Recognition of a GAF domain-containing protein by a minibinder

A serine set among leucines marked the helical site on the target, a GAF domain-containing protein. Its partner was a helical minibinder of 64 residues. All structures and binding outcomes were predictions, obtained by evaluating modelled interfaces, and none was measured.

Target sequence: MTPDLGWQPDTSEDISPSNPQVLVEQLHYYKCLLADLLTVSLSLSSTNDLRTFLESVLATTRKMTASDAGSIYLIDRSAPVHTVCFEVSQNDSQPDRSLVNFAVPLNQDSIVGYVAMTGETLNLSDVRDLPDDAVYQHHKTFDYDIEYHTRSVLAVPMFDSQKRTSGVFQLINRKVQDISITSDNVREITLAYSDLDEKLLKAIASQISLYIERSQLLGQVFPS

Starting binder sequence: SEDDEKVEFFELYFAEEMKDYPEKSREQIKFKFKTFMGLLRGLGFIKREITDELFDEFYEKYMQ

In silico complex, binder last:
Amino acid sequence: MTPDLGWQPDTSEDISPSNPQVLVEQLHYYKCLLADLLTVSLSLSSTNDLRTFLESVLATTRKMTASDAGSIYLIDRSAPVHTVCFEVSQNDSQPDRSLVNFAVPLNQDSIVGYVAMTGETLNLSDVRDLPDDAVYQHHKTFDYDIEYHTRSVLAVPMFDSQKRTSGVFQLINRKVQDISITSDNVREITLAYSDLDEKLLKAIASQISLYIERSQLLGQVFPS
Amino acid sequence: SEDDEKVEFFELYFAEEMKDYPEKSREQIKFKFKTFMGLLRGLGFIKREITDELFDEFYEKYMQ
């Protein structure tokens, strides 16, 4: 039984709940959150390459948010056509299907491209039921190619020191059961990402963007 | 103040966890500390600005 997968405290800032069971659940959640935040900070190592670090951060962040899948993208501006490249990608339901080294055009037609272009966060409860005025779409081609079923998506920008978007951190399918997502169960076992998930992902994205930039500068000055 | 008490709590938590990490340089500890405290600030658990001076005070107090 996984009674606490995907469970989160109420974000209303009520810090003195009258129900003792709710208090116990809140204390357990924050204890686990604190341990996971420490794990993110400890994954930094002078001996890890950038991809190994990003894999660890993505894995920990997916655990913290109960996300079935996720990706970290870096923007490649070195060629005349700018792209958004999968730097790391993880998917519990399709673990043998990697999207690493695939790229999409940098434009507002995709969810990731929109976030990269505008610097705005997208928190989408169901990518098949987008706002009427959305300029972006969920491109089902990747879902089809890897036999996956995307529903909820949280995507936040990563900013460099010049306030330019350097990447996108994306989480997919917050879930309440630790099972593989299928067409038959996706609506039943997935949830929208919460405001707390959004705050958490933004905070993590901000910290890892500092590390990415520092790592890139060290590689330029002291290549080894 | 209430923020100062929260900051000290998280500093103690970090220091206790660092006891199991042998042979860490001051710079490695600094980077990990500032990242941890920065995450807490970004989530709104503390308000204190995360500076080199905060780390230096932490290090002298808890990592000696």

The binder's second helix lay across that serine, target Ser41, while its first helix covered target Leu34 and Leu38. Each candidate was compared with the parent sequence, meaning the best design up to that point.

1. Tyr13Val was predicted to underperform the parent sequence. The tyrosine, in the first helix, had rested against target Leu34 and Leu38, and the candidate had no reliable binding pose. Valine was probably too short to reach these leucines.

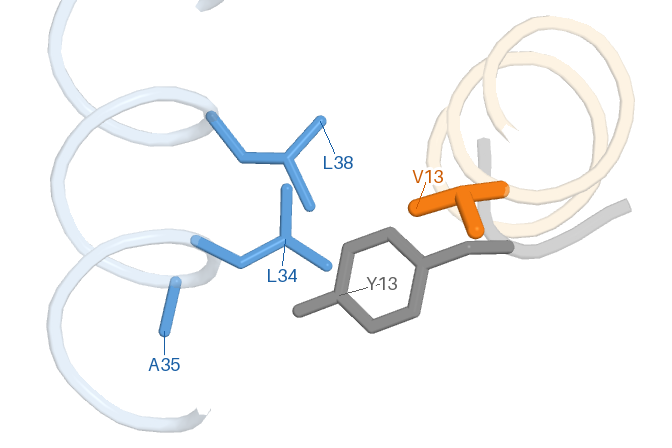
Tyr13Val beside target Leu34, Ala35 and Leu38, with the old side chain gray, the new one orange and target residues blue. Each close-up shows one of several predicted models, with close polar atoms joined by dashes; the text counts only contacts that most of the models share.

2. The Leu43Gln candidate looked like a far worse binder in the model. This second-helix leucine had touched target Leu37, Lys199, Leu200 and Ala203, with a backbone hydrogen bond to Lys199. No dependable complex emerged, plausibly because a polar amide suited this largely hydrocarbon patch poorly.

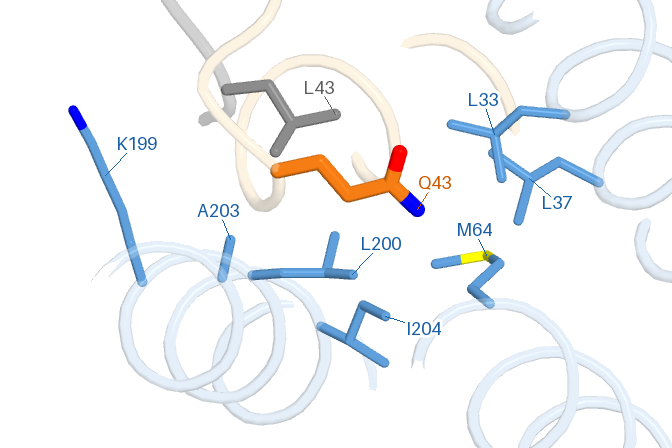
Leu43Gln among target Leu37, Lys199, Leu200 and Ala203.

3. With Glu17Ser, Phe31Tyr and Phe36Met, predicted engagement waned sharply. Binder Glu17, in the first helix, had met target Leu38. In the second, Phe31 had met target Leu44 and Tyr211, and Phe36 target Leu34, Leu37 and Leu38. Losing the ring over those three leucines may have unsettled the pose, but no replacement was isolated.

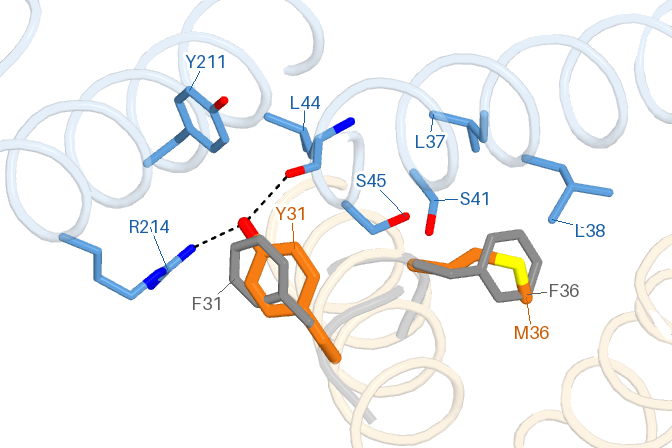
Phe36Met and Phe31Tyr near target Leu37, Leu38, Leu44 and Tyr211.

4. Once Glu17Lys and Gly38Asn were in the sequence, expected affinity was higher. Lysine kept glutamate's contact with target Leu38, and the second-helix asparagine, like glycine, only grazed target Gln207. Binder Lys32 lost a hydrogen bond to the backbone of target Leu42, and binder Leu43 left target Ala203. These contacts did not explain the gain. Both replacements were carried forward.

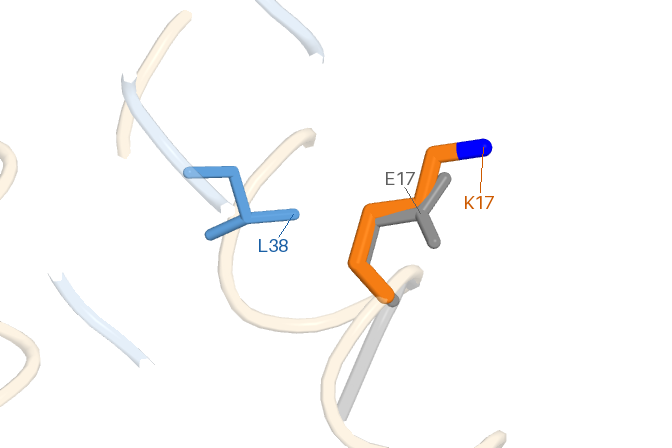
Glu17Lys beside target Leu38.

5. For Lys17Met with Thr35Leu, computed affinity seemed far lower than the parent's. The lysine had touched target Leu38, and the threonine, midway along the second helix, had fitted among target Ser41, Leu44 and Gln207. Leucine may have crowded this partly polar space, although the uncertain pose and paired replacements left the cause open.

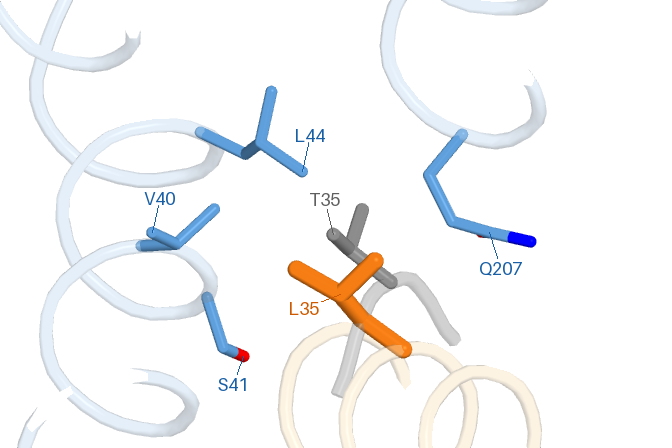
Thr35Leu among target Val40, Ser41, Leu44 and Gln207.

6. Lys32Glu with Leu39Ile, both in the second helix, was predicted to roughly match the parent sequence. Glutamate kept lysine's contact with target Leu42, reached Ser41 and hydrogen-bonded to Ser45. Binder Met18 also met target Leu42, and binder Phe36 made a backbone hydrogen bond to target Ser41. However, isoleucine lost target Val40 and binder Leu43 lost target Leu37. Gains and losses may have cancelled, and neither replacement was kept.

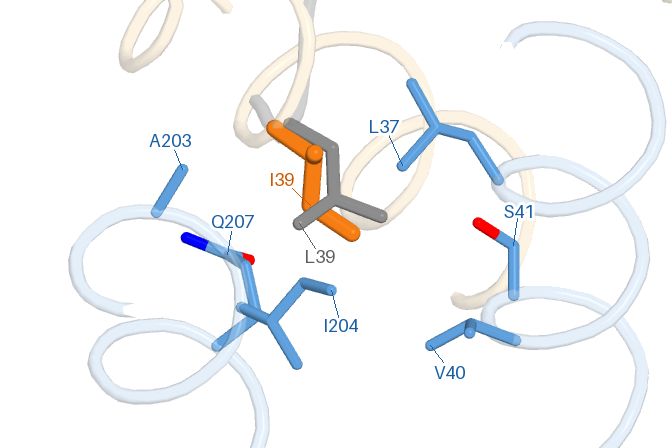
Leu39Ile among target Leu37, Val40, Ala203, Ile204 and Gln207.

7. The Lys34Ala, Phe36Met and Leu39Tyr candidate was modelled as a much poorer binder. In the second helix, Lys34 had lacked a steady partner, Phe36 had covered target leucines, and Leu39 had nestled among target Leu37, Val40, Ala203, Ile204 and Gln207. Tyrosine may have overfilled that hollow, but the pose was doubtful and the other replacements could have contributed.

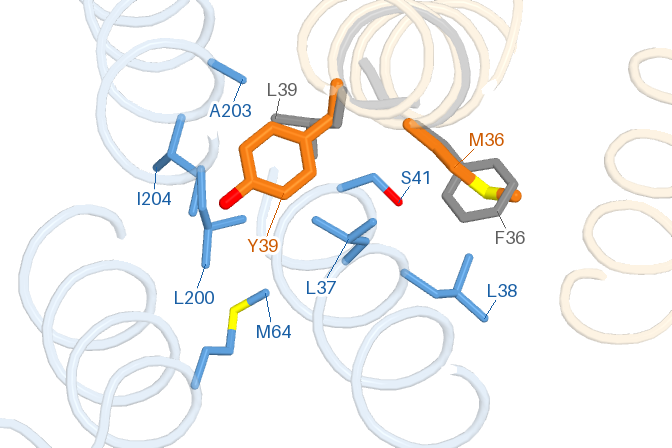
Leu39Tyr and Phe36Met, laid onto the parent's pose, near target Leu37, Leu38, Ala203 and Ile204.

8. With Tyr13Phe, Phe31Arg and Leu54Phe, modelled engagement fell steeply. The first replacement removed a hydroxyl beside target Leu34 and Leu38, and the second put a positive charge where a ring had met target Leu44 and Arg214. Binder Leu54, in the third helix, had made no lasting contact. Charge repulsion was possible, but no trustworthy pose was available to support it.

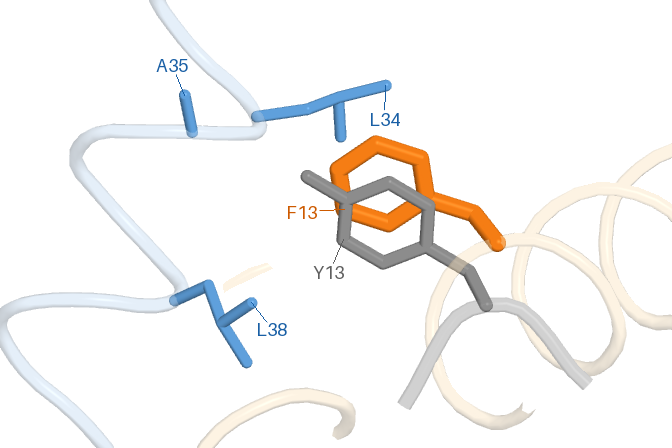
Tyr13Phe beside target Leu34, Ala35 and Leu38.

9. Once Lys17Ile, Lys32Arg and Phe36Ile were introduced, expected affinity was far lower. The lysines had touched target Leu38 and Leu42, respectively, and the candidate could not be placed reliably. Isoleucine perhaps failed to span target Leu34, Leu37 and Leu38 as phenylalanine had, though the effects were not separable.

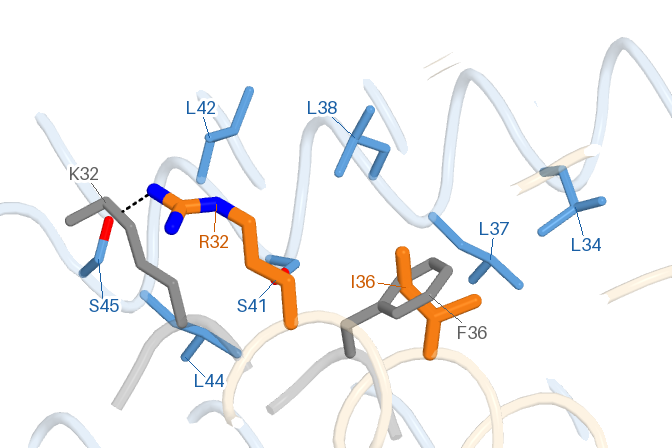
Phe36Ile and Lys32Arg near target Leu34, Leu37, Leu38 and Leu42.

10. For Gln28Glu with Phe31Ala, predicted affinity appeared much lower. Binder Gln28, in the second helix, had no persistent contact in this parent, whereas Phe31 lay against target Leu44 and Arg214. No clear pose resulted. Alanine may have left that surface uncovered, but the added negative charge could also have mattered.

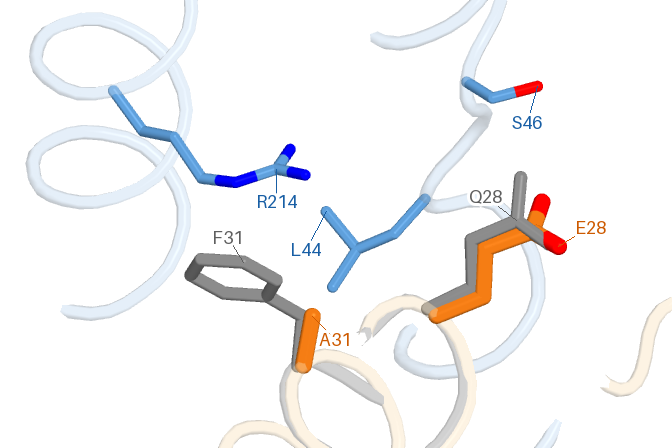
Phe31Ala and Gln28Glu, laid onto the parent's pose, near target Leu44, Ser46 and Arg214.

11. The set Tyr13Trp, Phe31Ser and Lys34Leu was predicted to fall far short of the parent sequence. It enlarged the ring facing target Leu34 and Leu38, removed the one facing target Leu44 and Arg214, and altered a position without steady contacts. Crowding or lost nonpolar cover might have accounted for its ill-defined pose.

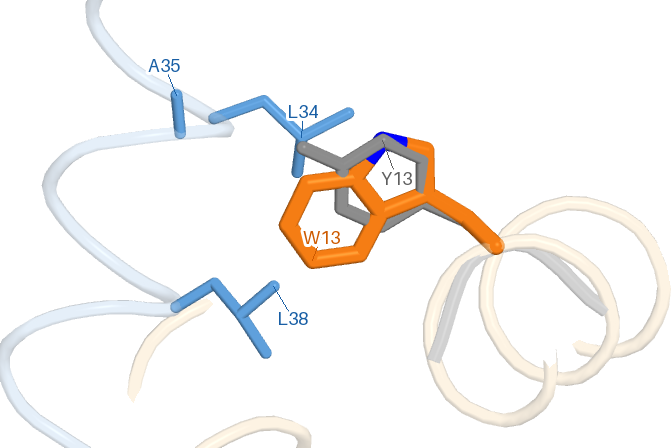
Tyr13Trp, laid onto the parent's pose, beside target Leu34, Ala35 and Leu38.

12. The Phe31Asp and Phe45Pro candidate looked far weaker in the prediction. Binder Phe45, in the loop after the second helix, had leaned on target Tyr30 and Leu33. Proline offered less surface and a stiffer backbone, while aspartate put a charge where a ring had met target Leu44. Either could have explained the lack of a credible pose.

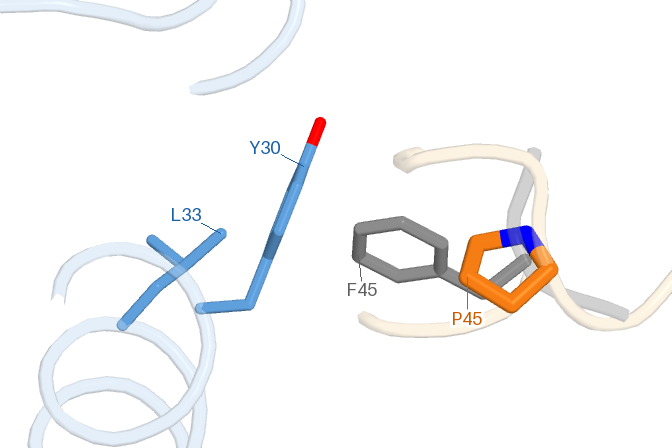
Phe45Pro, laid onto the parent's pose, beside target Tyr30 and Leu33.

13. With Lys32Val, predicted engagement intensified greatly. Lysine had touched only target Leu42, whereas valine met Ser41 as well. Binder Phe36 gained a backbone hydrogen bond to target Ser41 and binder Phe31 reached target Ser45, although binder Tyr13 left target Leu38 and Phe36 left target Leu34. A compact, uncharged side chain probably let the helices settle closer. This candidate became the parent sequence.

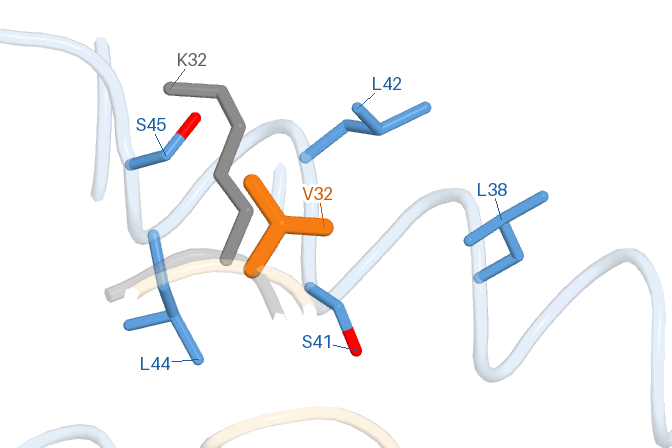
Lys32Val near target Ser41, Leu42 and Ser45.

14. Once Phe10Pro, Phe31Gln and Asn38Arg were in place, computed affinity was essentially unchanged. Proline, in the first helix, gave up target Leu34 and merely brushed Tyr30, while glutamine gave up target Leu44, Ser45 and Arg214. Possibly in compensation, arginine settled against target Gln207, binder Phe36 regained target Leu34, and binder Leu40 met target Leu34 and Leu37. The parent sequence was retained.

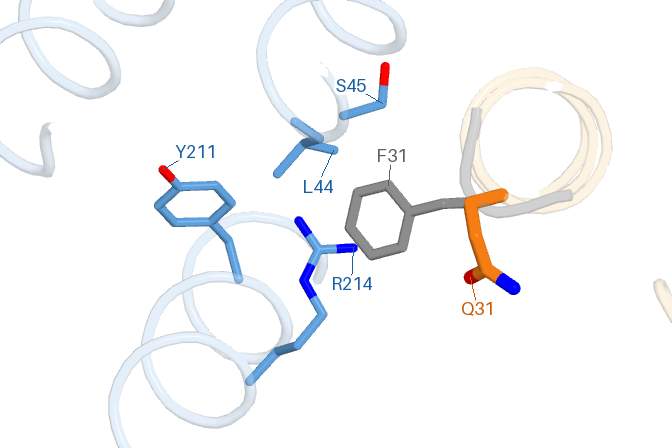
Phe31Gln near target Leu44, Ser45, Tyr211 and Arg214.

15. For Leu12Lys, predicted affinity seemed about the same as the parent's. Neither side chain at this first-helix position touched the target consistently, which probably explained the tolerance for a charge. The candidate was not adopted.

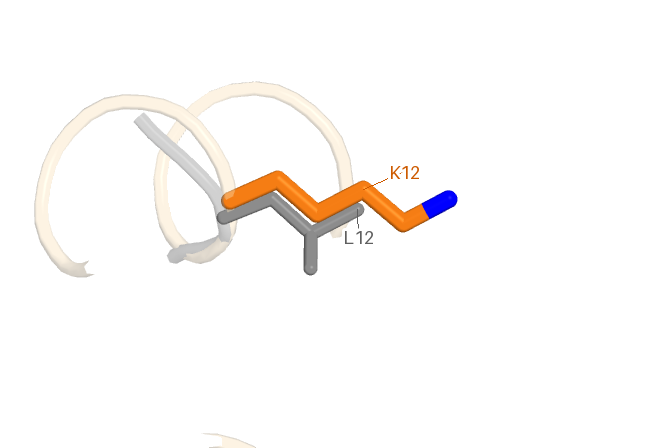
Leu12Lys, with no target residue close enough to be drawn.

16. Phe14Val with Leu43Tyr was predicted to underperform the parent sequence by a wide margin. Valine, in the first helix, lost phenylalanine's contact with target Leu38, though binder Tyr13 now reached that leucine. The new tyrosine kept target Lys199 and Leu200 but exchanged Leu37 for Leu33 and Leu196. The added contacts apparently did not repay the losses, and either replacement could have been responsible.

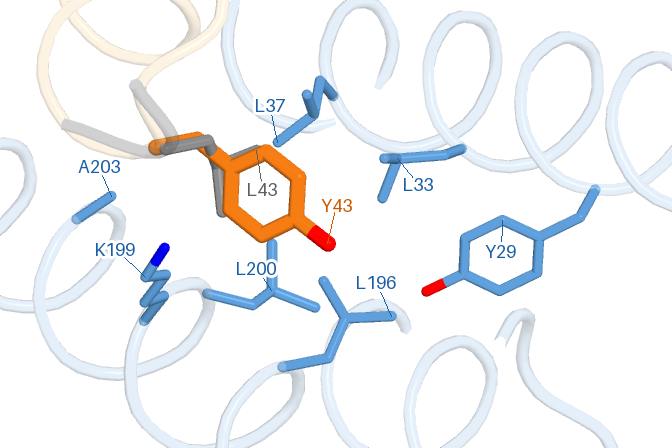
Leu43Tyr among target Leu33, Leu37, Leu196, Lys199 and Leu200.

17. The Leu12Lys, Phe31Leu and Ile50Val candidate looked like a better binder in the model. The new leucine kept target Leu44 and Ser45 but released Arg214, and binder Lys24, in a loop, gained a hydrogen bond to target Ser45. Binder position 12 and loop position 50 remained without steady contacts. Since Leu12Lys alone had been neutral, Phe31Leu was a plausible contributor, though it was not isolated. All three were carried forward.

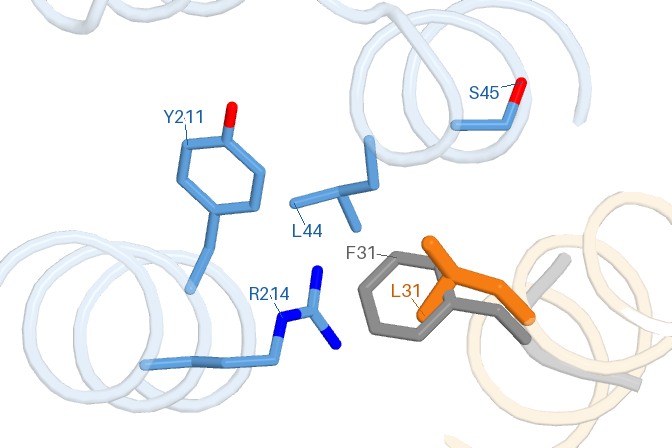
Phe31Leu near target Leu44, Ser45, Tyr211 and Arg214.

18. With Gln28Tyr and Leu31Phe, computed engagement waned greatly. Glutamine had only skimmed target Ser45, whereas tyrosine hydrogen-bonded to the backbone of target Ser41 and lay against Arg214. Phenylalanine met target Leu210, Tyr211 and Arg214 in place of Leu44 and Ser45, and binder Lys24 lost its hydrogen bond. The two rings may have competed for space, and the parent sequence stood.

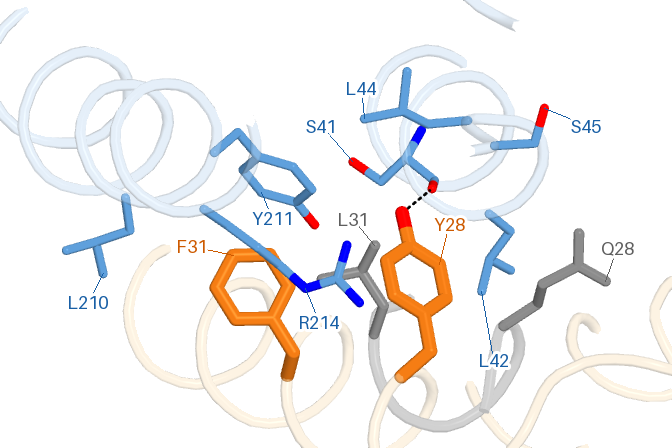
Leu31Phe and Gln28Tyr near target Ser41, Leu44, Ser45, Leu210, Tyr211 and Arg214.

Candidate 17 was the best overall and was predicted to bind far better than the starting design. It carried Leu12Lys, Glu17Lys, Phe31Leu, Lys32Val, Gly38Asn and Ile50Val.

Final binder sequence: SEDDEKVEFFEKYFAEKMKDYPEKSREQIKLVFKTFMNLLRGLGFIKREVTDELFDEFYEKYMQ

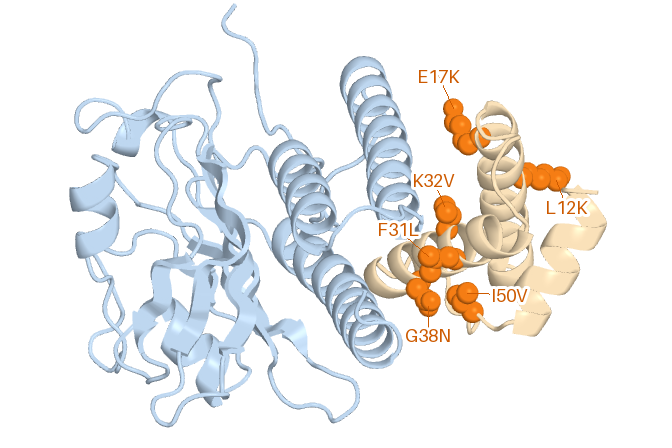
The final complex, with the target pale blue, the binder pale orange and side chains that differ from the start as orange spheres.

The predictions favored a closely fitted nonpolar face centered on the binder's second helix. Binder Phe36 covered target Leu37 and Leu38, Leu39 and Leu43 bridged target Leu37 and the helix bearing Leu200 and Ile204, and the small Thr35 sat beside target Ser41. Binder Tyr13, Phe14 and Phe45 supplied aromatic flanks. The clearest gain came from compact valine at binder position 32, next to target Ser41 and Leu42. Leucine served at binder position 31, although glutamine was tolerated in one combination.

The predictions disfavored shortening binder Tyr13 to valine or making Leu43 a polar glutamine. Less certainly, because the replacements came in groups, they disfavored extra bulk at binder positions 28, 35, 39 and 43, very small or charged residues at 31, and loss of the rings at 14, 36 and 45.